A nanobody against a Paenibacillus DUF2642 protein

The starting design was a 123-residue nanobody seated against the strands and adjoining helix of a DUF2642 domain-containing protein from Paenibacillus.

Target sequence: MQPNMQASMQPNMPPHMQPHMHHKPLVVHPVDHCVVETLKSLIGKCVLLETTRGKVEGIVCDCKPDHVILQCRGKNFYVRIFEIVWIMPE

Starting nanobody: EVQVVESGGGLVQPGGSLRLSCAASGFTLSGVYQFIAWYRQAPGNQHERVAIISSGGTTHYPDSVKGRFTISRDNAKNTGYLQMNSLKSEDTAVYYCARILVDIDIGERFDYWGQGTQVTVSS

A model of the two together, with the target as the first chain:
Amino acid sequence: MQPNMQASMQPNMPPHMQPHMHHKPLVVHPVDHCVVETLKSLIGKCVLLETTRGKVEGIVCDCKPDHVILQCRGKNFYVRIFEIVWIMPE
Amino acid sequence: EVQVVESGGGLVQPGGSLRLSCAASGFTLSGVYQFIAWYRQAPGNQHERVAIISSGGTTHYPDSVKGRFTISRDNAKNTGYLQMNSLKSEDTAVYYCARILVDIDIGERFDYWGQGTQVTVSS
């Protein structure tokens, strides 16, 4: 019989008083809502994006919470929204 | 020959509903990104995009219609729809459907427009 880690959980403690234990974990995903809404308003339009790694120009094909899809001369660019510095609609 | 034809417009009382349809033919959907968009124009005003849906199903609406208008598509029928609820007199306009195609391989864009359908909201 091993009373190692389980004994430290104090079996007599009510479950609702145990910290860090939830029936439904709270998951938080930071989303830059204003940038996403701006990119969605530009779906179907040509934009120039400055990213932290350079510029990309293309048609906004879709926008998800964490990235935007640009079509540029036969290539898809999946640009992380967190890496966007500025957006220039054309 | 590409054809885009809107239907479903008409006269409706304030608070009423209409469903616009946008049937298209003369192009294939393989190898393209297709956006379906609805624009409207009232006399004396600039045109306004009231809805767009991407190939991936992402939609966008301006604040003037958000919550009242819903765009959808049926790719098997090559048809787009605009459900307009809680209509107001300021929604009176000619509504135009646009099909925006972007060729996946070369990135070229082609826009096709219908002739428009009148929506009149009047008591």

All structures and shifts in binding described here were computed, not measured. Numbering runs sequentially along each chain, without an antibody scheme.

In the binder's CDR1, Y33 and F35 lay around target C61. CDR2 covered target I43 and hydrogen-bonded to D62, with binder H60 and the nearby framework K66 reaching the helix at target E37. CDR3 rested on target I59 and Q71, while binder R49 and R109 held the target backbone at S41, I43 and G44.

1. The first design made I104L in CDR3, where the isoleucine's backbone hydrogen-bonded to target Q71. The variant was predicted to engage the target about as strongly as the starting design, which remained the running best. Leucine only grazed target Q71 and G74, suggesting that the lost hydrogen bond had contributed little.

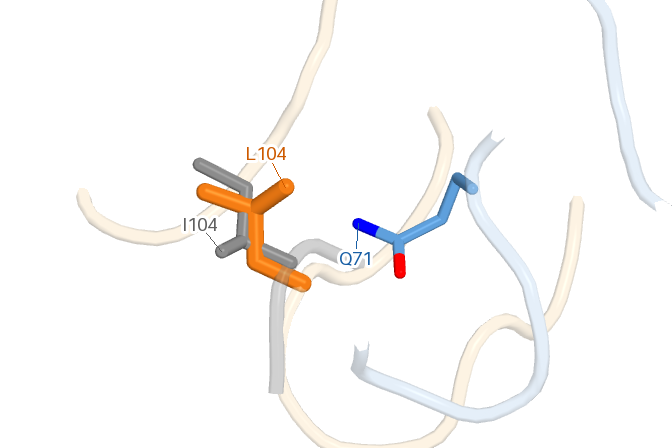
I104L beside target Q71, with the old side chain in gray, the new one in orange and the target in blue. The close-ups each come from a single predicted structure, whose polar contacts are dashed; the text follows the consensus of the predictions, so the two can differ.

2. T58Y, I104H and D105Y came together. Binder T58 lay against target K40 and I43 and hydrogen-bonded to D62, I104 made its backbone bond to target Q71, and D105 brushed target R73 and G74. With these changes, the complex was expected to form far less readily, and none was kept. No reliable pose emerged. Tyrosine may have been too bulky for the threonine's site, but the changes could not be judged separately.

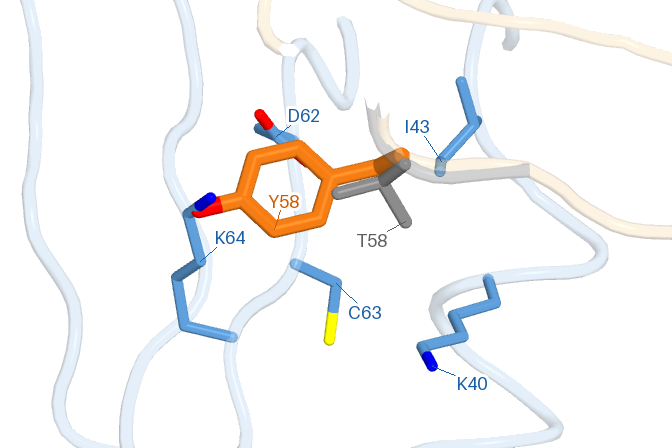
T58Y laid onto the earlier design's pose, with target K40, I43, D62, C63 and K64.

3. F35H replaced the CDR1 phenylalanine that covered target I43, G44, V60 and C61. Against the running best, it was predicted to leave a poorer binder, and it was dropped. The histidine could not be placed with confidence, though a polar ring would plausibly suit this largely nonpolar patch badly.

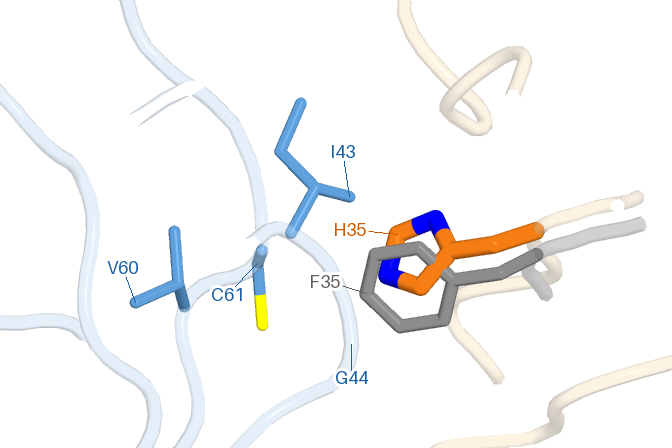
F35H with target I43, G44, V60 and C61.

4. F35L exchanged the same phenylalanine, over target I43, G44, V60 and C61, for an aliphatic side chain. The prediction was for tighter binding, and this became the running best. Leucine kept only the contact with target I43, but binder S54 now pressed against target D62, T58 hydrogen-bonded to target K64, and V102 reached target C61. Binder I104 lost its bond to target Q71. A smaller side chain that was still hydrophobic probably let the neighbouring loops settle closer.

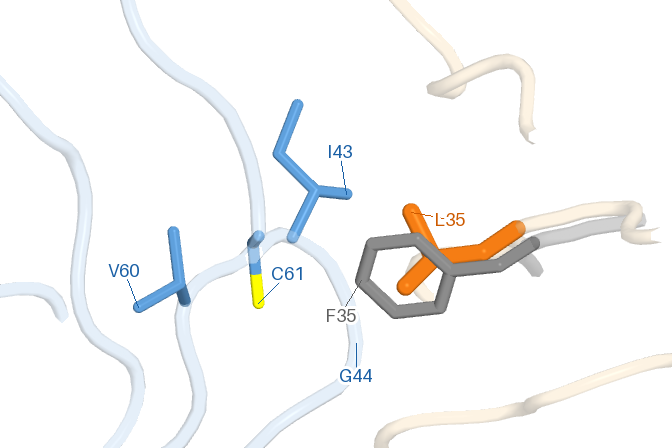
F35L with target I43, G44, V60 and C61.

5. T58K altered the CDR2 threonine, which sat against target K40 and I43 and hydrogen-bonded to D62 and K64. In the model, this variant engaged the target far less strongly than the running best did, so threonine stayed. Its pose was uncertain. Lysine might have paired with target D62, but its length and a positive charge near target K40 and K64 probably counted against it.

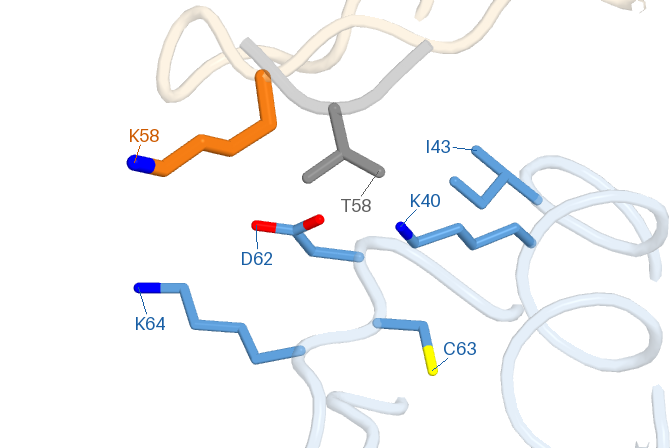
T58K among target K40, I43, D62, C63 and K64.

6. D105P put proline in place of a CDR3 aspartate that just brushed target G74. The complex was predicted to form about as readily, and the running best stood. Proline made the same glancing contact, so neither the charge nor the backbone freedom of aspartate seemed important.

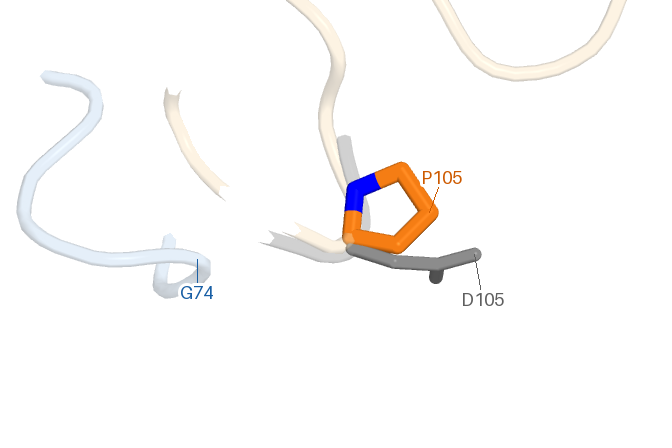
D105P near target G74.

7. S30T added a methyl group to a CDR1 serine with no persistent target contact. Predicted binding was essentially unchanged from the running best, and the change was not kept. Threonine also stayed clear of the target. The backbone bond from binder I104 to target Q71 reappeared, without evident benefit.

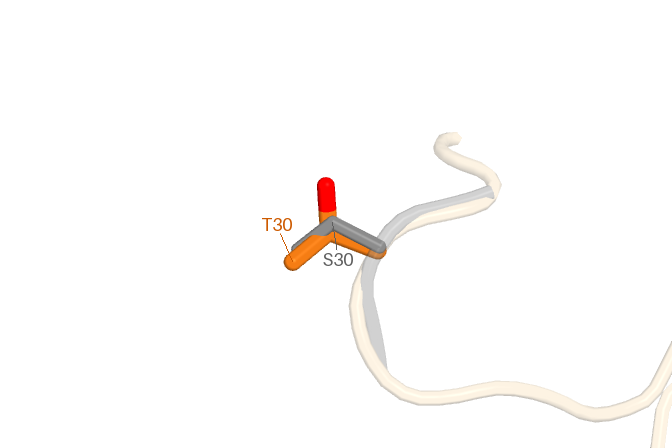
S30T, with no target residue near enough to be drawn.

8. D103E lengthened a CDR3 aspartate that lightly touched target Q71. Computed binding was about level with the running best, so aspartate stayed. The backbones of binder E103 and I104 both hydrogen-bonded to target Q71. Such bonds may do little more than replace bonds to water.

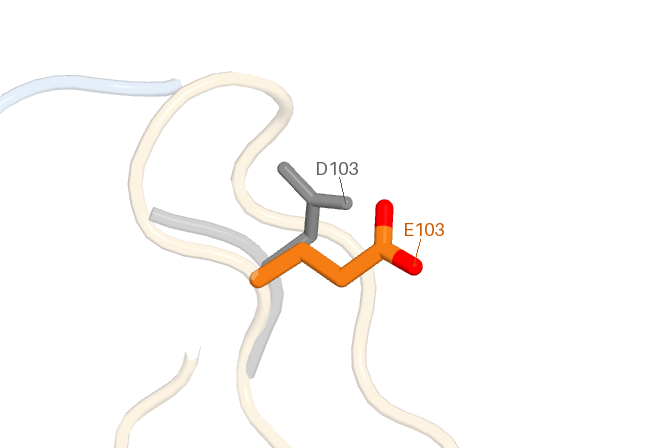
D103E, with no target residue near enough to be drawn.

9. G107S gave a side chain to the CDR3 glycine that skimmed target I59, Q71, R73 and G74. The variant was predicted to engage the target far more strongly than the running best did, and it took over, carrying F35L with it. Serine nestled against target Q71 and C72, hydrogen-bonding to Q71 and to the backbone of C72, R73 and G74. Binder Y33 and I104 also closed onto target Q71. The small hydroxyl apparently anchored CDR3 where the target strand turned into a loop and left backbone groups available.

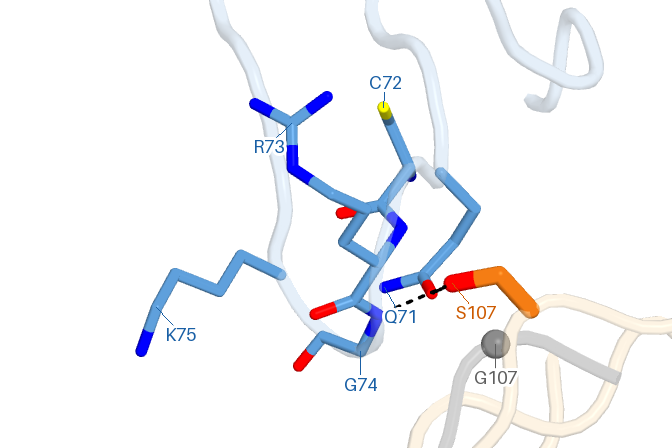
G107S with target Q71, C72, R73, G74 and K75.

10. R109K swapped the CDR3 arginine that hydrogen-bonded to the backbone of target G44. The modelled complex formed about as readily, and arginine was retained. Lysine made the same bond, suggesting that either long, positively charged donor could serve.

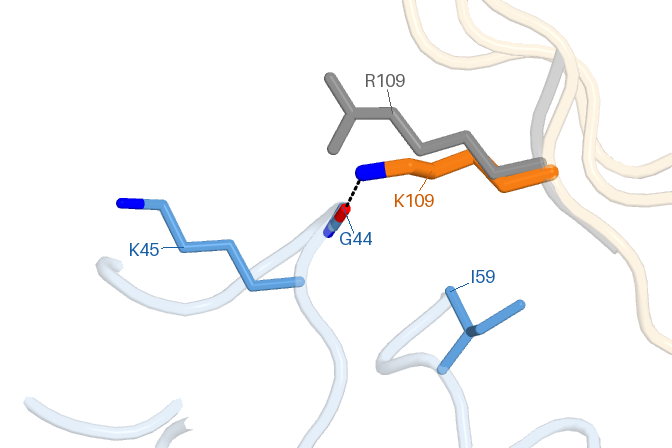
R109K with target G44, K45 and I59.

11. Y33L removed the CDR1 tyrosine that lay across target C61, Q71 and N76 and hydrogen-bonded to N76. Against the running best, this was predicted to leave a far poorer binder, and it was discarded. Leucine reached only target C61, and binder T58 lost a bond to the backbone of target C63. Binder H60 and K66 regained their original links to target E37, evidently without compensating. Leucine probably lacked both the reach and the hydroxyl needed to bridge these strands.

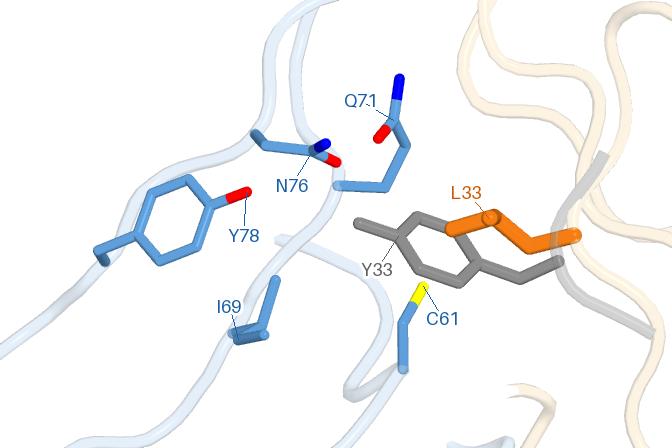
Y33L with target C61, I69, Q71, N76 and Y78.

12. H60Y, V102I and D111T were combined. Binder H60 rested on target K40 and S41, V102 sat against target I59, C61 and Q71, and D111 had no lasting contact. The complex was predicted to form more readily, and all three entered the running best. Y60 and I102 kept the same partners and T111 stayed off the target, while binder R49 again lay near the like charge of target K45. The larger side chains may have filled their sites more fully, but no single change could be credited.

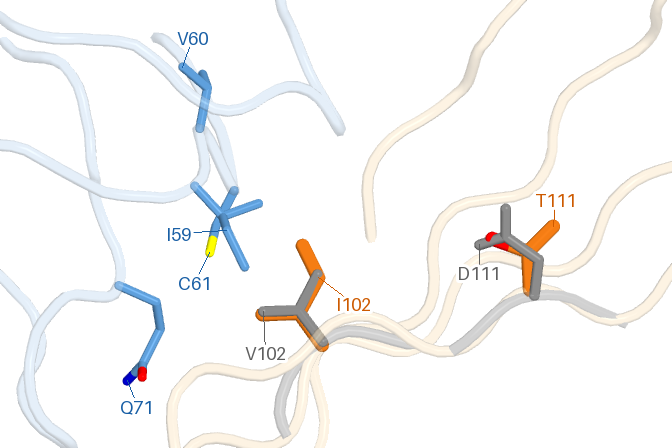
V102I and D111T, with target I59, V60, C61 and Q71.

13. D105E extended the aspartate at the edge of the interface, still just touching target G74. In predicted affinity it was indistinguishable from the running best, which stood. Glutamate likewise only grazed G74, consistent with a tolerant, peripheral position.

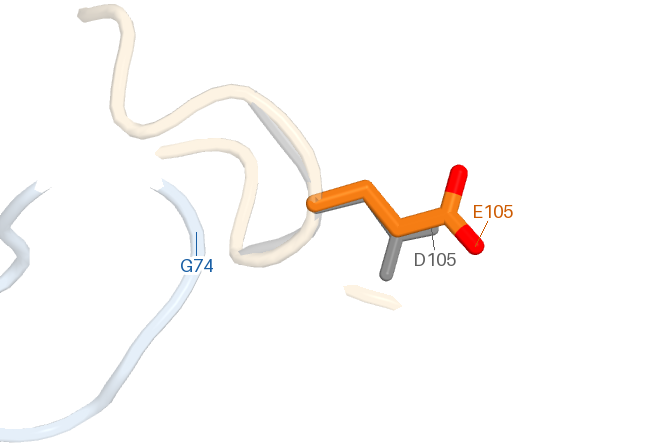
D105E near target G74.

14. Y60E put an acid in place of the CDR2 tyrosine lying on target K40 and S41. The variant was expected to engage the target less strongly than the running best did, and it was set aside. Glutamate touched the same residues, and binder R49 was no longer close to target K45, so the contacts alone did not explain the loss. A ring may cover this helix better, and nearby target E37 may repel an acid.

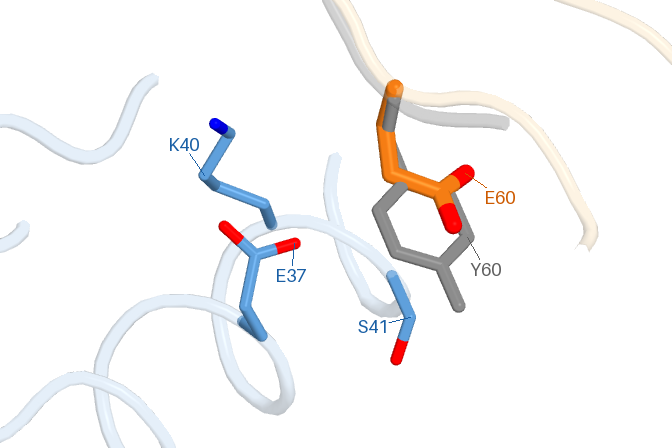
Y60E with target E37, K40 and S41.

15. S54G, T59V and D103T were made together. Binder S54 pressed against and hydrogen-bonded to target D62, whereas T59 and D103 only brushed target K40 and Q71, respectively. The computed complex formed less readily, and none was carried forward. G54 lost the bond to target D62, while V59 and T103 remained marginal. Binder S55 gained packing and hydrogen bonds with target C61, but I104 eased off target Q71. Losing the serine hydroxyl was a plausible cause, though this design did not isolate it.

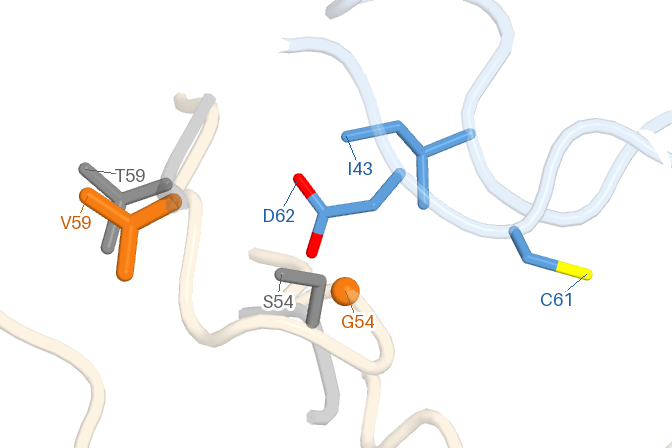
S54G and T59V, with target I43, C61 and D62.

16. Q34R, S107G and R109K followed. Binder Q34 had no stable contact, S107 was hydrogen-bonded along target Q71 to G74, and R109 held the backbone of target G44. The set was predicted to leave a poorer binder than the running best and was dropped. R34 stayed off the target and K109 kept its bond, but G107 merely skimmed the surface, and binder Y33 no longer lay against target Q71. Since R109K alone had been neutral, suspicion fell mainly on the missing serine.

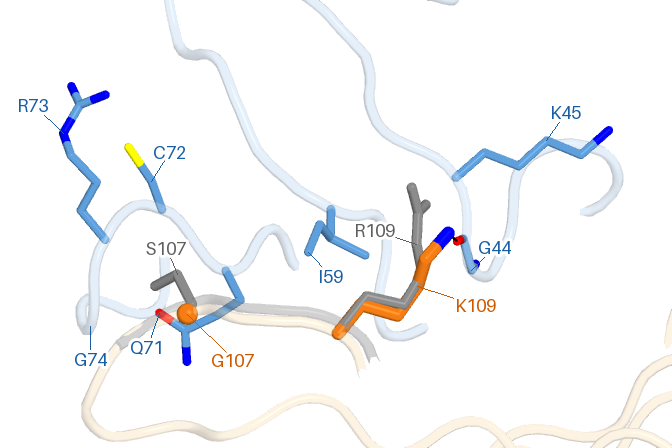
S107G and R109K, with target G44, K45, I59 and Q71 to G74.

17. S54R introduced arginine where the CDR2 serine touched and hydrogen-bonded to target D62. The prediction was for far looser binding than the running best, so serine stayed. No dependable pose was found. Although the charge complemented target D62, there was probably too little room for so long a side chain.

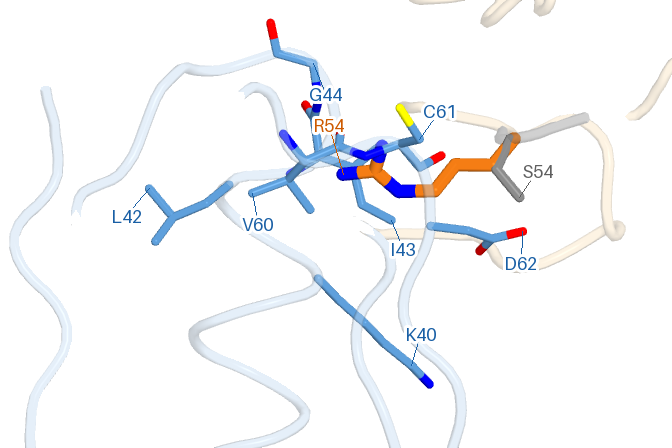
S54R laid onto the earlier design's pose, with target residues including I43, V60, C61 and D62.

18. S107G alone removed the side chain that bonded to target Q71 and the backbone of C72, R73 and G74. This variant was predicted to engage the target less strongly than the running best did, and it was not kept. Glycine made only light contacts, and binder Y33 and I104 both lost their packing against target Q71. This supported the idea that the serine organised its neighbours as well as making its own bonds.

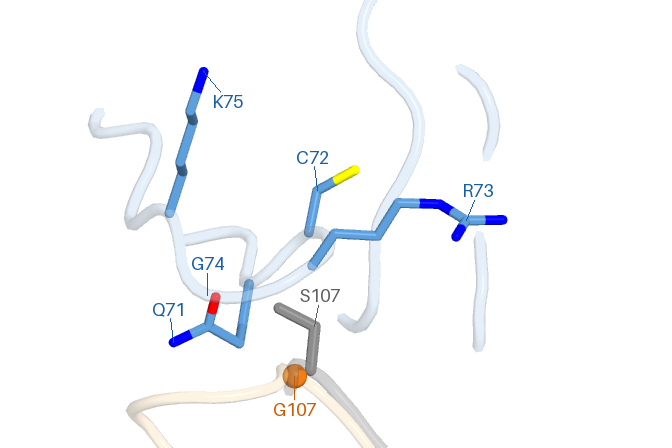
S107G with target Q71, C72, R73, G74 and K75.

The best design overall was design 12, carrying F35L, H60Y, V102I, G107S and D111T. It was predicted to bind far better than the start, and its interface was modelled with confidence.

Final nanobody: EVQVVESGGGLVQPGGSLRLSCAASGFTLSGVYQLIAWYRQAPGNQHERVAIISSGGTTYYPDSVKGRFTISRDNAKNTGYLQMNSLKSEDTAVYYCARILIDIDISERFTYWGQGTQVTVSS

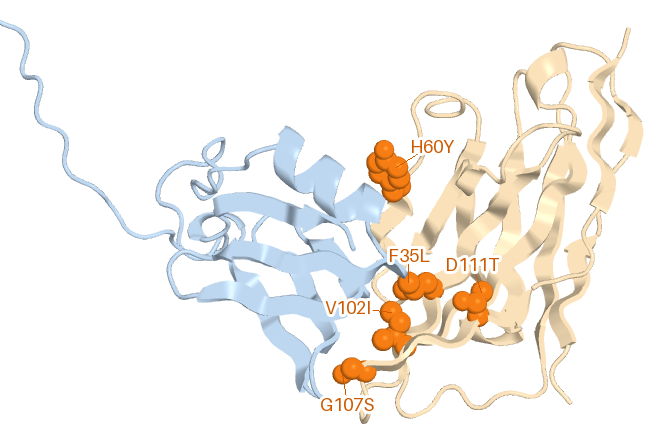
The whole final complex, with the target in pale blue, the binder in pale orange and side chains that differ from the start as orange spheres.

Against this target, the predictions favored a binder that gathered around target Q71 and C61. That meant serine at binder position 107 to bond with the loop backbone, tyrosine at 33 to reach target N76, and a branched hydrophobe at 102. Over target I43, alongside binder I52, position 35 did best with compact, nonpolar leucine. Near target D62, the models favored small hydroxyl-bearing residues at binder positions 54 and 58, and on the helix they preferred tyrosine at 60 to an acid. Binder R49 and either arginine or lysine at 109 supplied bonds to the target backbone.

The predictions argued against long, positively charged side chains at binder positions 54 and 58, even with a target acid close by, and against histidine at 35, leucine at 33 or glycine at 107. The single changes tried at 30, 103, 104 and 105 made little difference to predicted binding.